# Redesigning a nanobody against an LTD domain-containing protein, edit by edit

The target is an LTD domain-containing protein from *Adineta steineri*; the sequence here may be just one domain of it. The binder is a nanobody, a single antibody domain that makes most of its contacts through three loops, CDR1 to CDR3.

Target sequence: MNLLESEDLGPVCIDECLPDGKYSQLANTSAIQDVDLTGWRLLRSVNNAPEISFAMPSNFKLDNRKSVKIYACDEDSERLPCDLVSSNISTWDVGHTIITRLLNDNDEEKAVHIQMIAK

Starting nanobody: QVQLVETGGGLVQAGGSLRLSCAASGNISNWRLMGWYRQAPGKQRELVAAILRKGGTLYADSVQGRFTISRDNAKNAVYLQMNSLTPEDTAVYFCNAGQGSEDNPAKNEWYWGQGTQVTVSS

The two are predicted to dock like this:
Amino acid sequence: MNLLESEDLGPVCIDECLPDGKYSQLANTSAIQDVDLTGWRLLRSVNNAPEISFAMPSNFKLDNRKSVKIYACDEDSERLPCDLVSSNISTWDVGHTIITRLLNDNDEEKAVHIQMIAK
Amino acid sequence: QVQLVETGGGLVQAGGSLRLSCAASGNISNWRLMGWYRQAPGKQRELVAAILRKGGTLYADSVQGRFTISRDNAKNAVYLQMNSLTPEDTAVYFCNAGQGSEDNPAKNEWYWGQGTQVTVSS
């Protein structure tokens, strides 16, 4: 059983976080505006732990109406492009929570995504 | 800085009810996630119920339909109404909260109370 809640203050939202921690997905919902995500960060708290920070790569723009998946680099067995500097988010257990936040380059929170799983 | 204090535990017979309260020393209106966990002897701490700032609620399957979580931002408190209690509900119950960060978006801290004992006798 899952509880999911999201908020955003601009065209870029967090629209998917896989429970197994493989990726978070950002979407630009603007029909006309591209967004430069340079200096932006994803912050993730798993199971009430302190946040881990994931920095967006330099010179990264998210075009209007496009999405990007940001894959975690867990063990070196992942063969996907990786934008993340920390370990992946492990599997969900009973009572686990994931809170993912997107901060711009001025540390202003632009999106939040909350996912909880109970058994 | 923020302190959570649980009250309302005690001894109750099976089939009875208790209402737990968790009082916060700070303003909870911006806190994104508040909840109740419990830990029975020899068991891992488990989520019982959670409530989000926007009012969404989640319950463990074992308490669904019997327990109700609520929050009162004016009193800086969260509550757990526990009905139809069984001996399997015997545990120490802990309040937990994650602070909202509108004033400091780089911070997302978690707070735990000290716990209150609930004992359900047959």

Residue numbers simply count along each chain, not by an antibody scheme. Every structure and every verdict on binding below is a computed prediction resting on a modelled interface, not a measurement.

In the starting model, the nanobody lies across a mostly stranded face of the target. Its Leu33, Leu47, Ala50 and Leu58 gather around target Met116, with Leu58 also reaching Met1, Leu3 and Ala118. Around this greasy center the charges matter: binder Arg32 pairs with target Glu109, while Arg53 and Lys54 pair with target Glu7. On the CDR3 side, binder Trp110 covers target Asn48 and Ile99. Each candidate below edits the working design, meaning the best one so far.

## 1. Arg32 to Asn with Trp110 to Asn

Arg32, in CDR1, forms a salt bridge with target Glu109 and packs against Val112 and Ile114, though it also sits near the like-charged Arg101. Trp110, in CDR3, hydrogen-bonds to target Ser45 and packs on Asn48 and Ile99. Both become asparagine.

With this pair introduced, the affinity of the binder for the target is predicted to fall, so the working design stays as it was. The model gives no trustworthy placement for either asparagine, so new contacts can't be read. Asparagine offers neither arginine's charge nor tryptophan's broad ring, which may be the reason, but the two edits can't be separated here.

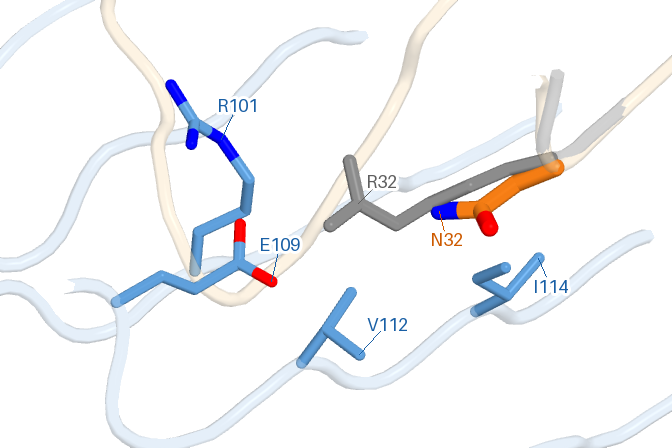
Arg32 to Asn, laid onto the earlier design's pose, with the old side chain gray, the new one orange and target residues Arg101, Glu109, Val112 and Ile114 blue. Throughout, dashed lines are the polar contacts of just the one model drawn; the text counts only contacts that most of the models share.

## 2. Arg53 to His

Arg53, in CDR2, forms a salt bridge with target Glu7. The edit puts histidine there.

Due to Arg53 to His, the interaction is predicted to be essentially undisturbed; the edit is not carried forward. His53 makes only slight contact with target Glu5 and Glu7. Elsewhere, binder Trp110 picks up target Thr97 while Asn108 lets go of Glu51. The neighboring Lys54, also positively charged, may cover for the lost salt bridge.

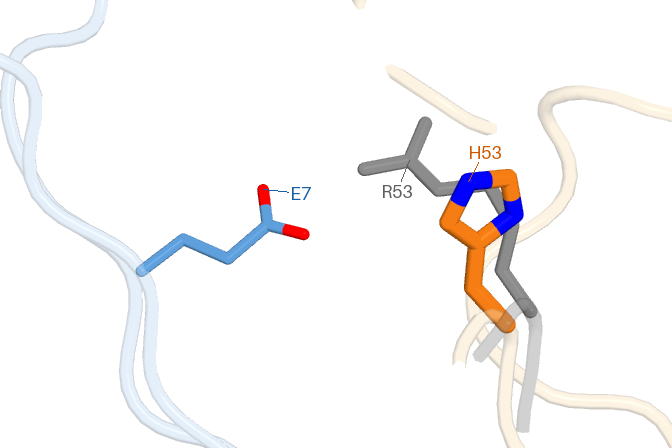
Arg53 to His, shown beside target Glu7.

## 3. Ser101 to Pro with Pro105 to Ile

Both positions are in CDR3. Ser101 has no steady contact with the target, while the backbone of Pro105 hydrogen-bonds to target Arg101. Serine becomes proline and proline becomes isoleucine.

The likely effect of the two edits is that binding gets neither stronger nor weaker, and the working design is kept. Pro101 now packs on target Glu109, while Ile105 loses the hydrogen bond to Arg101 and only grazes Asp107. One contact gained and one lost may roughly cancel, though the pair was not split.

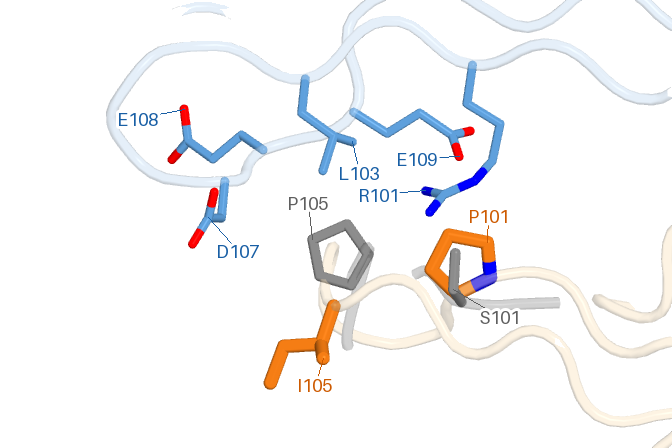
Ser101 to Pro and Pro105 to Ile, with target residues Arg101, Leu103, Asp107, Glu108 and Glu109.

## 4. Asn108 to Phe

Asn108, in CDR3, packs on target Glu51 and nothing else. The edit replaces this small polar side chain with a large aromatic one.

Asn108 to Phe in the binder, when compared with the working design, is predicted to produce much tighter binding. It becomes the new working design. Phe108 keeps Glu51 and adds target Ile99 and Arg101. Nearby, binder Ala106 now packs on target Asp107, the Trp110 side chain hydrogen-bonds to the backbone of Ala49, and Trp112 reaches Asn48. The likely reason is size: phenylalanine has far more nonpolar surface to lay against this patch.

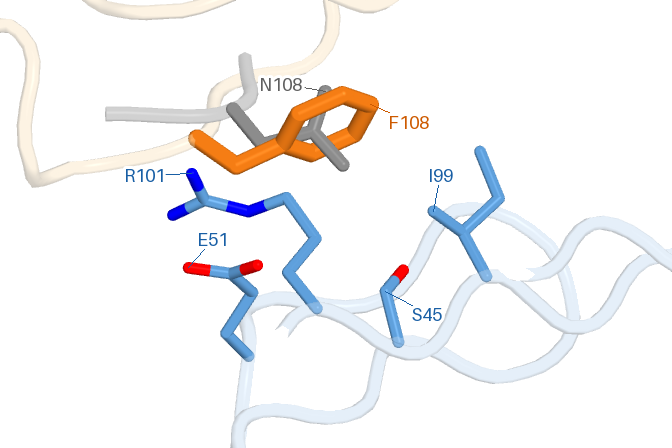
Asn108 to Phe, with target residues Ser45, Glu51, Ile99 and Arg101.

## 5. Phe108 to Gln

The same position is edited again. Phe108 now packs on target Glu51, Ile99 and Arg101, and glutamine takes its place.

For complex formation with the target, the predicted consequence of Phe108 to Gln is a loss, and phenylalanine stays. Gln108 holds on to Glu51 alone. Binder Tyr37 also loses a hydrogen bond to target Asn48, and Trp110 its bond to the Ala49 backbone. Glutamine is long enough to reach but polar and not aromatic, so it probably makes a poor partner for Ile99.

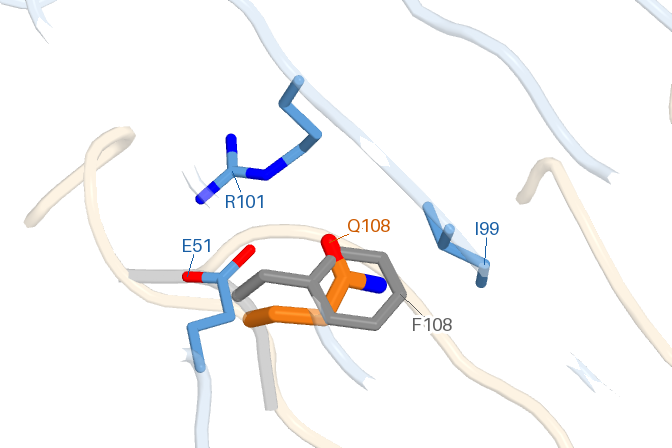
Phe108 to Gln, with target residues Glu51, Ile99 and Arg101.

## 6. Leu52 to Phe with Phe108 to Leu

Leu52, in CDR2, packs on target Leu3, Glu5 and Ile114. Phe108 makes the contacts just described. Here leucine becomes phenylalanine at 52, and phenylalanine becomes leucine at 108.

This candidate, carrying both edits, is predicted to underperform the working design by a wide margin, and neither edit is kept. The model offers no reliable pose for either new side chain, so the contacts don't explain the drop. Extra bulk at 52 and the missing ring at 108 are both plausible causes, and nothing here tells them apart.

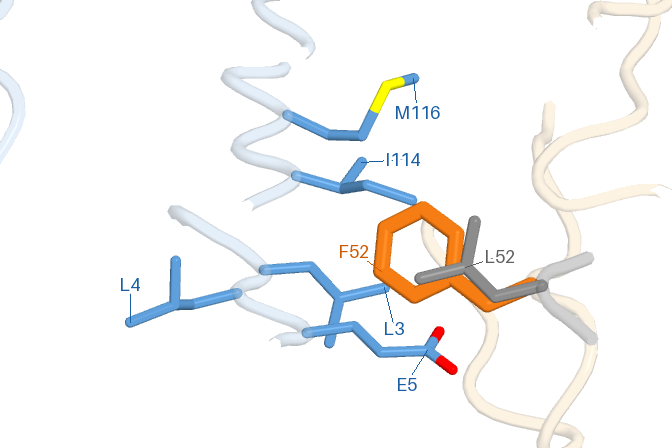
Leu52 to Phe, with target residues Leu3, Leu4, Glu5, Ile114 and Met116.

## 7. Gly56 to Ala with Tyr59 to Phe

Both residues lie in CDR2 at the edge of the contact. Gly56 comes only lightly near target Leu3, and Tyr59 only lightly near Met1 and Ala118. The edits add a methyl group at 56 and remove a hydroxyl at 59.

With both edits introduced, the affinity of the binder for the target is predicted to hold about steady, so the working design doesn't change. Ala56 now packs on Leu3, Phe59 touches as lightly as the tyrosine did, and binder Leu58 loses target Ile117. These are small changes at the rim, which probably explains the small effect.

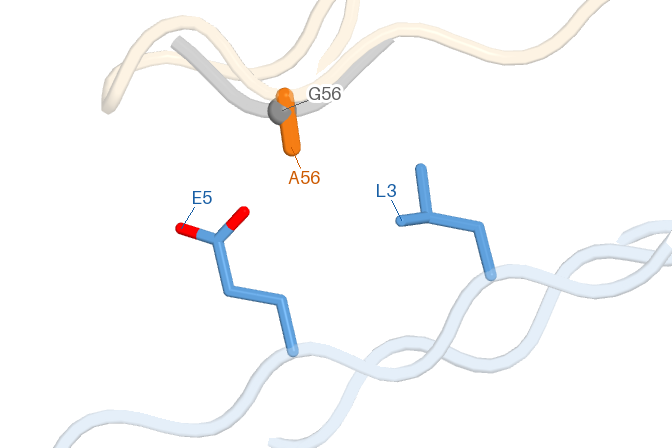
Gly56 to Ala, with target residues Leu3 and Glu5.

## 8. Leu52 to Thr with Leu58 to Ile

Leu52 still packs on target Leu3, Glu5 and Ile114. Leu58, also in CDR2, covers target Met1, Asn2, Leu3, Met116, Ile117 and Ala118. The edits are to threonine at 52 and isoleucine at 58.

Due to this pair, the interaction is predicted to be reinforced, and both edits enter the working design. Thr52 gives up Leu3 and Ile114 but hydrogen-bonds to Glu5, while Ile58 keeps every contact leucine had. Binder Leu33 also gains target Ile99, and Gln64 gains Met1. A polar partner for Glu5 is a reasonable explanation, but the edits were not tested apart.

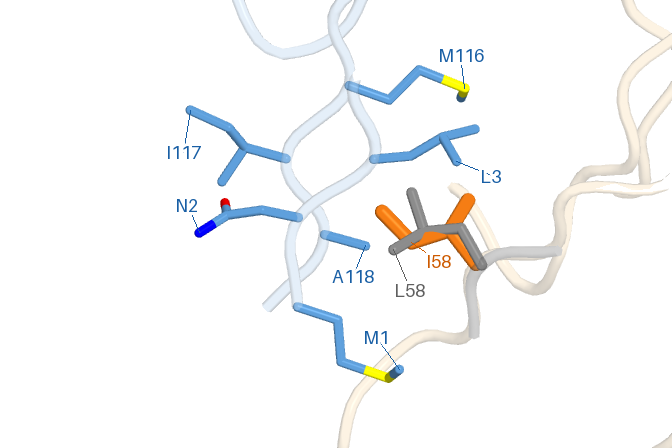
Leu58 to Ile, with target residues Met1, Asn2, Leu3, Met116, Ile117 and Ala118.

## 9. Leu33 to Arg

Leu33, in CDR1, packs on target Ile99 and Met116. The edit puts a long, charged arginine in its place.

The likely effect of Leu33 to Arg is that binding gets much weaker, and leucine stays. No dependable pose emerges for Arg33, so its contacts remain unknown. The probable reason is that a positive charge is costly to bury against nonpolar Ile99 and Met116.

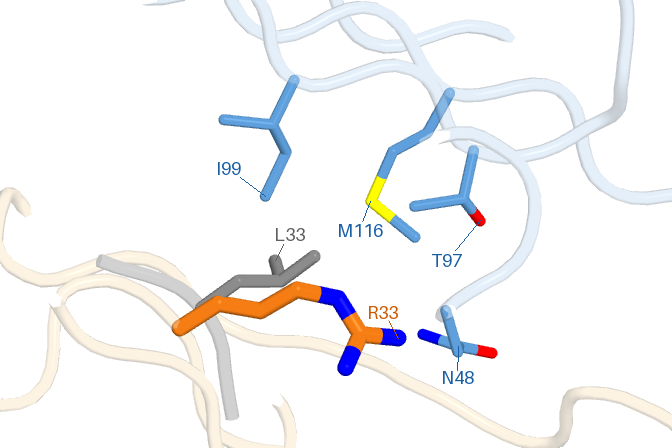
Leu33 to Arg, laid onto the earlier design's pose, with target residues Asn48, Thr97, Ile99 and Met116.

## 10. Trp110 to Tyr

Trp110 hydrogen-bonds through its side chain to target Ser45 and to the backbone of Ala49, and packs on Asn48 and Ile99. Tyrosine replaces it.

Trp110 to Tyr in the binder, when compared with the working design, is predicted to produce looser binding, so tryptophan is retained. Tyr110 keeps the hydrogen bond to Ser45 and packs on Ser45 and Asn48, but loses Ile99 and the Ala49 backbone. Tyrosine is aromatic and polar too, so its smaller size is the likely shortfall.

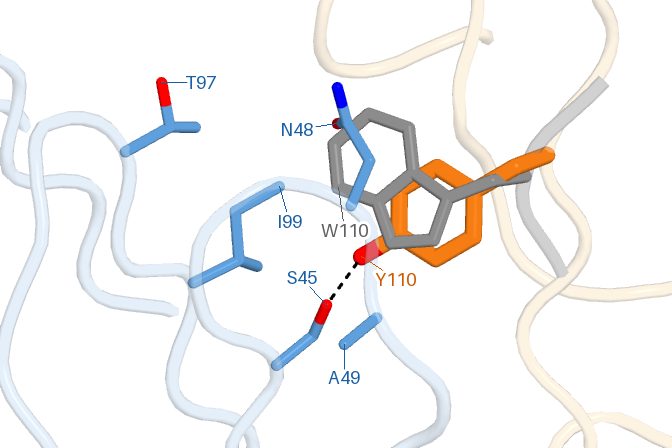
Trp110 to Tyr, with target residues Ser45, Asn48, Ala49, Thr97 and Ile99.

## 11. Arg53 to Ser with Trp110 to Leu

Arg53 holds its salt bridge with target Glu7, and Trp110 its contacts with Ser45, Asn48, Ala49 and Ile99. Serine replaces the arginine and leucine the tryptophan.

For complex formation, the predicted consequence of the two edits together is a large loss, and the working design stands. Ser53 finds no steady contact, and Leu110 keeps only Asn48. Leucine can't form tryptophan's side-chain hydrogen bonds, which probably contributes, but the share due to each edit is unresolved.

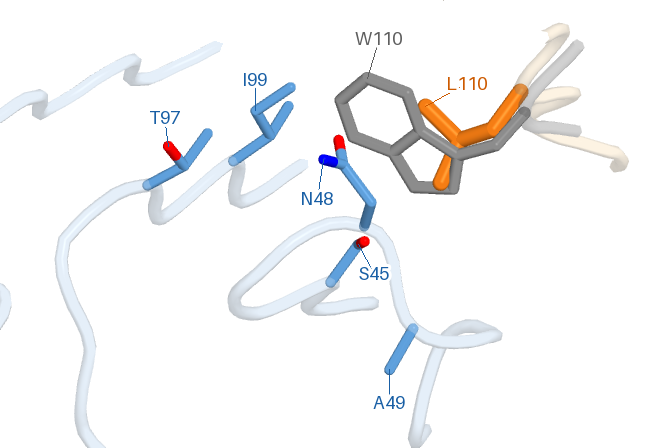
Trp110 to Leu, with target residues Ser45, Asn48, Ala49, Thr97 and Ile99.

## 12. Gly98 to Tyr

Gly98, at the start of CDR3, has no side chain and no steady contact with the target. The edit introduces a tyrosine.

This candidate, carrying Gly98 to Tyr, is predicted to outperform the working design in binding the target, and it takes over that role. Tyr98 packs on target Ser45, Glu51 and Ile99 and hydrogen-bonds to Glu51. There are costs: binder Arg32 loses a salt bridge with Glu7, Leu33 loses Ile99, and Phe108 no longer packs on Glu51. An aromatic ring with a hydroxyl, where there was nothing, probably outweighs them.

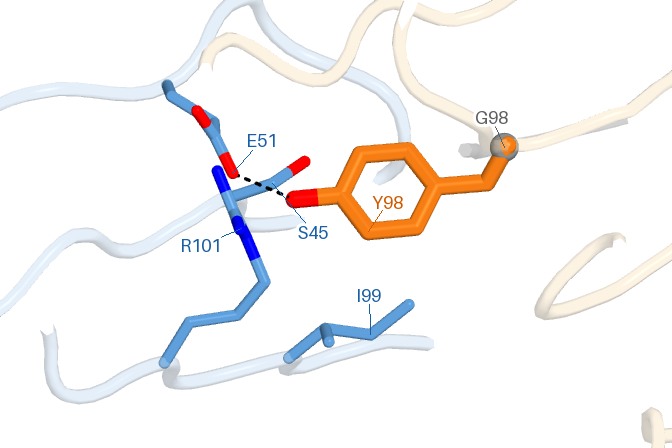
Gly98 to Tyr, with target residues Ser45, Glu51, Ile99 and Arg101.

## 13. Lys54 to Arg

Lys54, in CDR2, packs on target Glu5 and Glu7. The edit swaps it for arginine, the other long, positively charged residue.

With Lys54 to Arg introduced, the affinity of the binder for the target is predicted to hold about steady, and lysine stays. Arg54 packs on the same two glutamates. The preserved positive charge beside two acids is the likely reason.

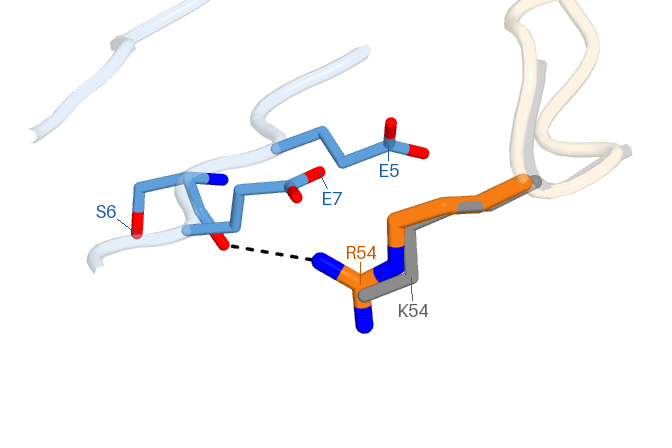
Lys54 to Arg, with target residues Glu5, Ser6 and Glu7.

## 14. Ile58 to Thr

Ile58 packs on target Met1, Asn2, Leu3, Met116, Ile117 and Ala118. Threonine is similar in shape but more polar.

Due to Ile58 to Thr, the interaction is predicted to be largely undisturbed, and isoleucine remains. Thr58 packs only on Leu3 and Met116, but its side chain hydrogen-bonds to the backbone of Met1. That new bond may make up for the lost nonpolar contact.

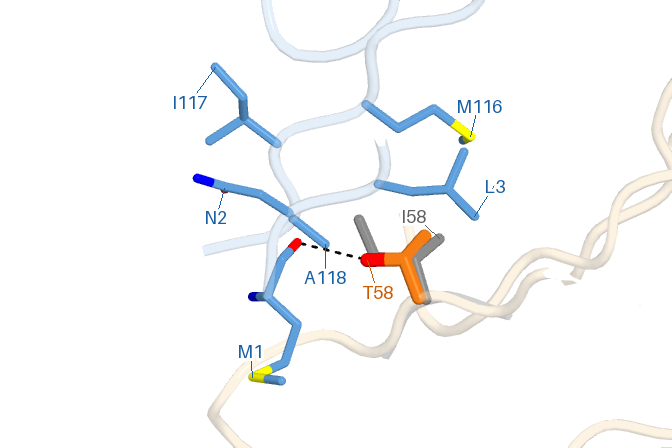
Ile58 to Thr, with target residues Met1, Asn2, Leu3, Met116, Ile117 and Ala118.

## 15. Ala106 to Ser

Ala106, in CDR3, hydrogen-bonds through its backbone to target Arg101 and packs on Asp107. Serine adds one hydroxyl.

The likely effect of Ala106 to Ser is that binding gets neither stronger nor weaker, so the edit is not adopted. Ser106 makes the same contacts. The hydrogen bond comes from the backbone, which probably explains why so small a side-chain change matters little.

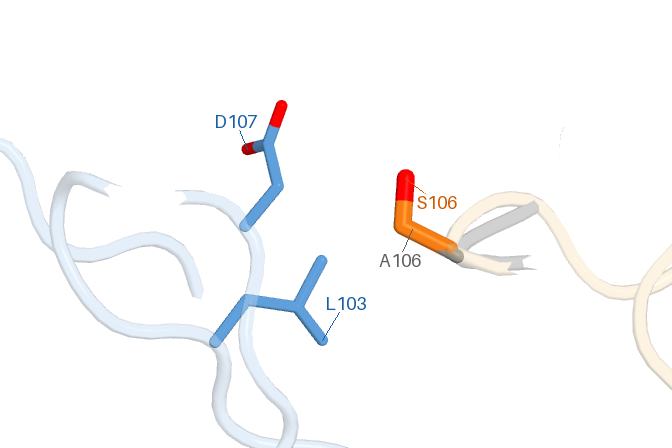
Ala106 to Ser, with target residues Leu103 and Asp107.

## 16. Arg32 to Lys

Arg32 pairs with target Glu109, packs on Val112 and Ile114, and lies near the like-charged Arg101. Lysine keeps the charge on a slimmer side chain.

Arg32 to Lys in the binder, when compared with the working design, is predicted to produce roughly equivalent binding; arginine stays. Lys32 retains the salt bridge with Glu109 and the packing on Val112 but loses Ile114. Binder Asp61 also loses a hydrogen bond to the Met1 backbone. The retained charge pairing is the likely reason so little changes.

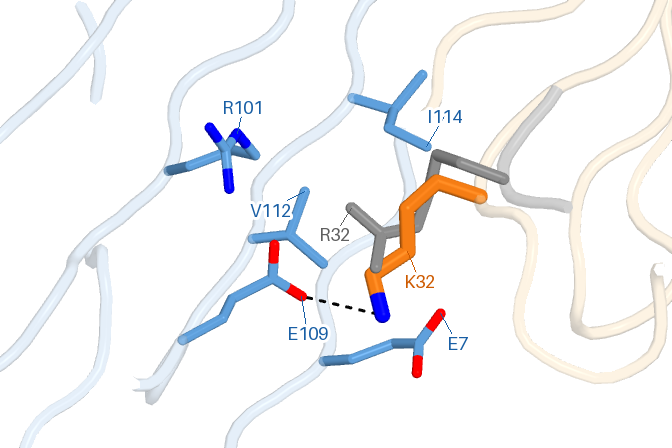
Arg32 to Lys, with target residues Glu7, Arg101, Glu109, Val112 and Ile114.

## 17. Thr52 to Asp

Thr52 hydrogen-bonds to target Glu5 and packs against it. The edit replaces it with an acid.

This candidate, carrying Thr52 to Asp, is predicted to underperform the working design in binding the target, and threonine is kept. Asp52 still packs on Glu5, now with two negative charges close together. Nearby, binder Arg53 loses its salt bridge with Glu7, and Lys54 its packing there. Repulsion between the acids is the likely cause.

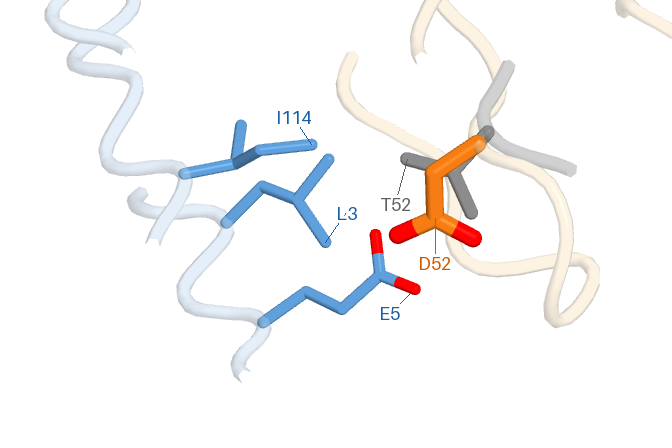
Thr52 to Asp, with target residues Leu3, Glu5 and Ile114.

## The overall best

The best design is the one that took on Gly98 to Tyr. It also carries Asn108 to Phe, Leu52 to Thr and Leu58 to Ile, and is predicted to bind far better than the starting nanobody.

Final nanobody: QVQLVETGGGLVQAGGSLRLSCAASGNISNWRLMGWYRQAPGKQRELVAAITRKGGTIYADSVQGRFTISRDNAKNAVYLQMNSLTPEDTAVYFCNAYQGSEDNPAKFEWYWGQGTQVTVSS

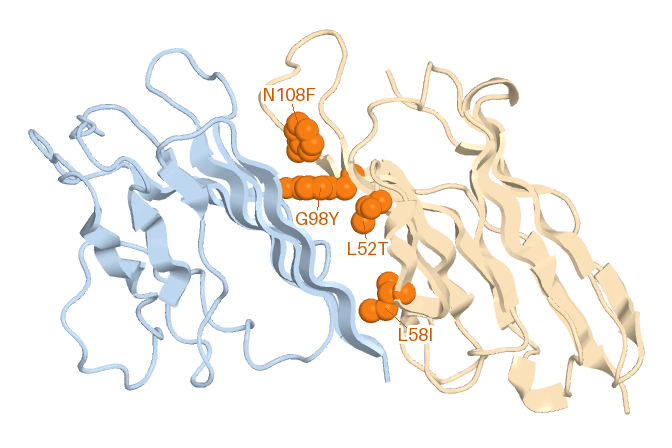
The whole final complex, target pale blue and binder pale orange, with the side chains that differ from the start as orange spheres.

## What this target wants from a binder

The predictions favor a CDR3 rich in large aromatics. Position 108 prefers phenylalanine to asparagine or glutamine, facing target Arg101 and its surroundings. Position 110 favors tryptophan, since even tyrosine is predicted to cost binding. Position 98 gains from a tyrosine that can both pack on Ile99 and hydrogen-bond to Glu51.

Around target Met116, the binder should stay nonpolar at position 33, where arginine is strongly disfavored. Position 58 is more forgiving: isoleucine and threonine are predicted to do about equally well.

Near target Glu5, Glu7 and Glu109, the predictions favor positive or neutral polar side chains and warn against acids. Arginine and lysine look interchangeable at 32 and at 54. Threonine suits 52 and aspartate does not, although threonine's advantage over leucine was only seen alongside the change at 58. Arginine at 53 looks helpful but not essential, since histidine was tolerated in the starting design.

Small edits at the rim, at 56, 59 and 106, are predicted to change little. Effort is better spent on filling the CDR3 patch with aromatic surface, keeping the Met116 side greasy, and keeping negative charge away from the target's glutamates.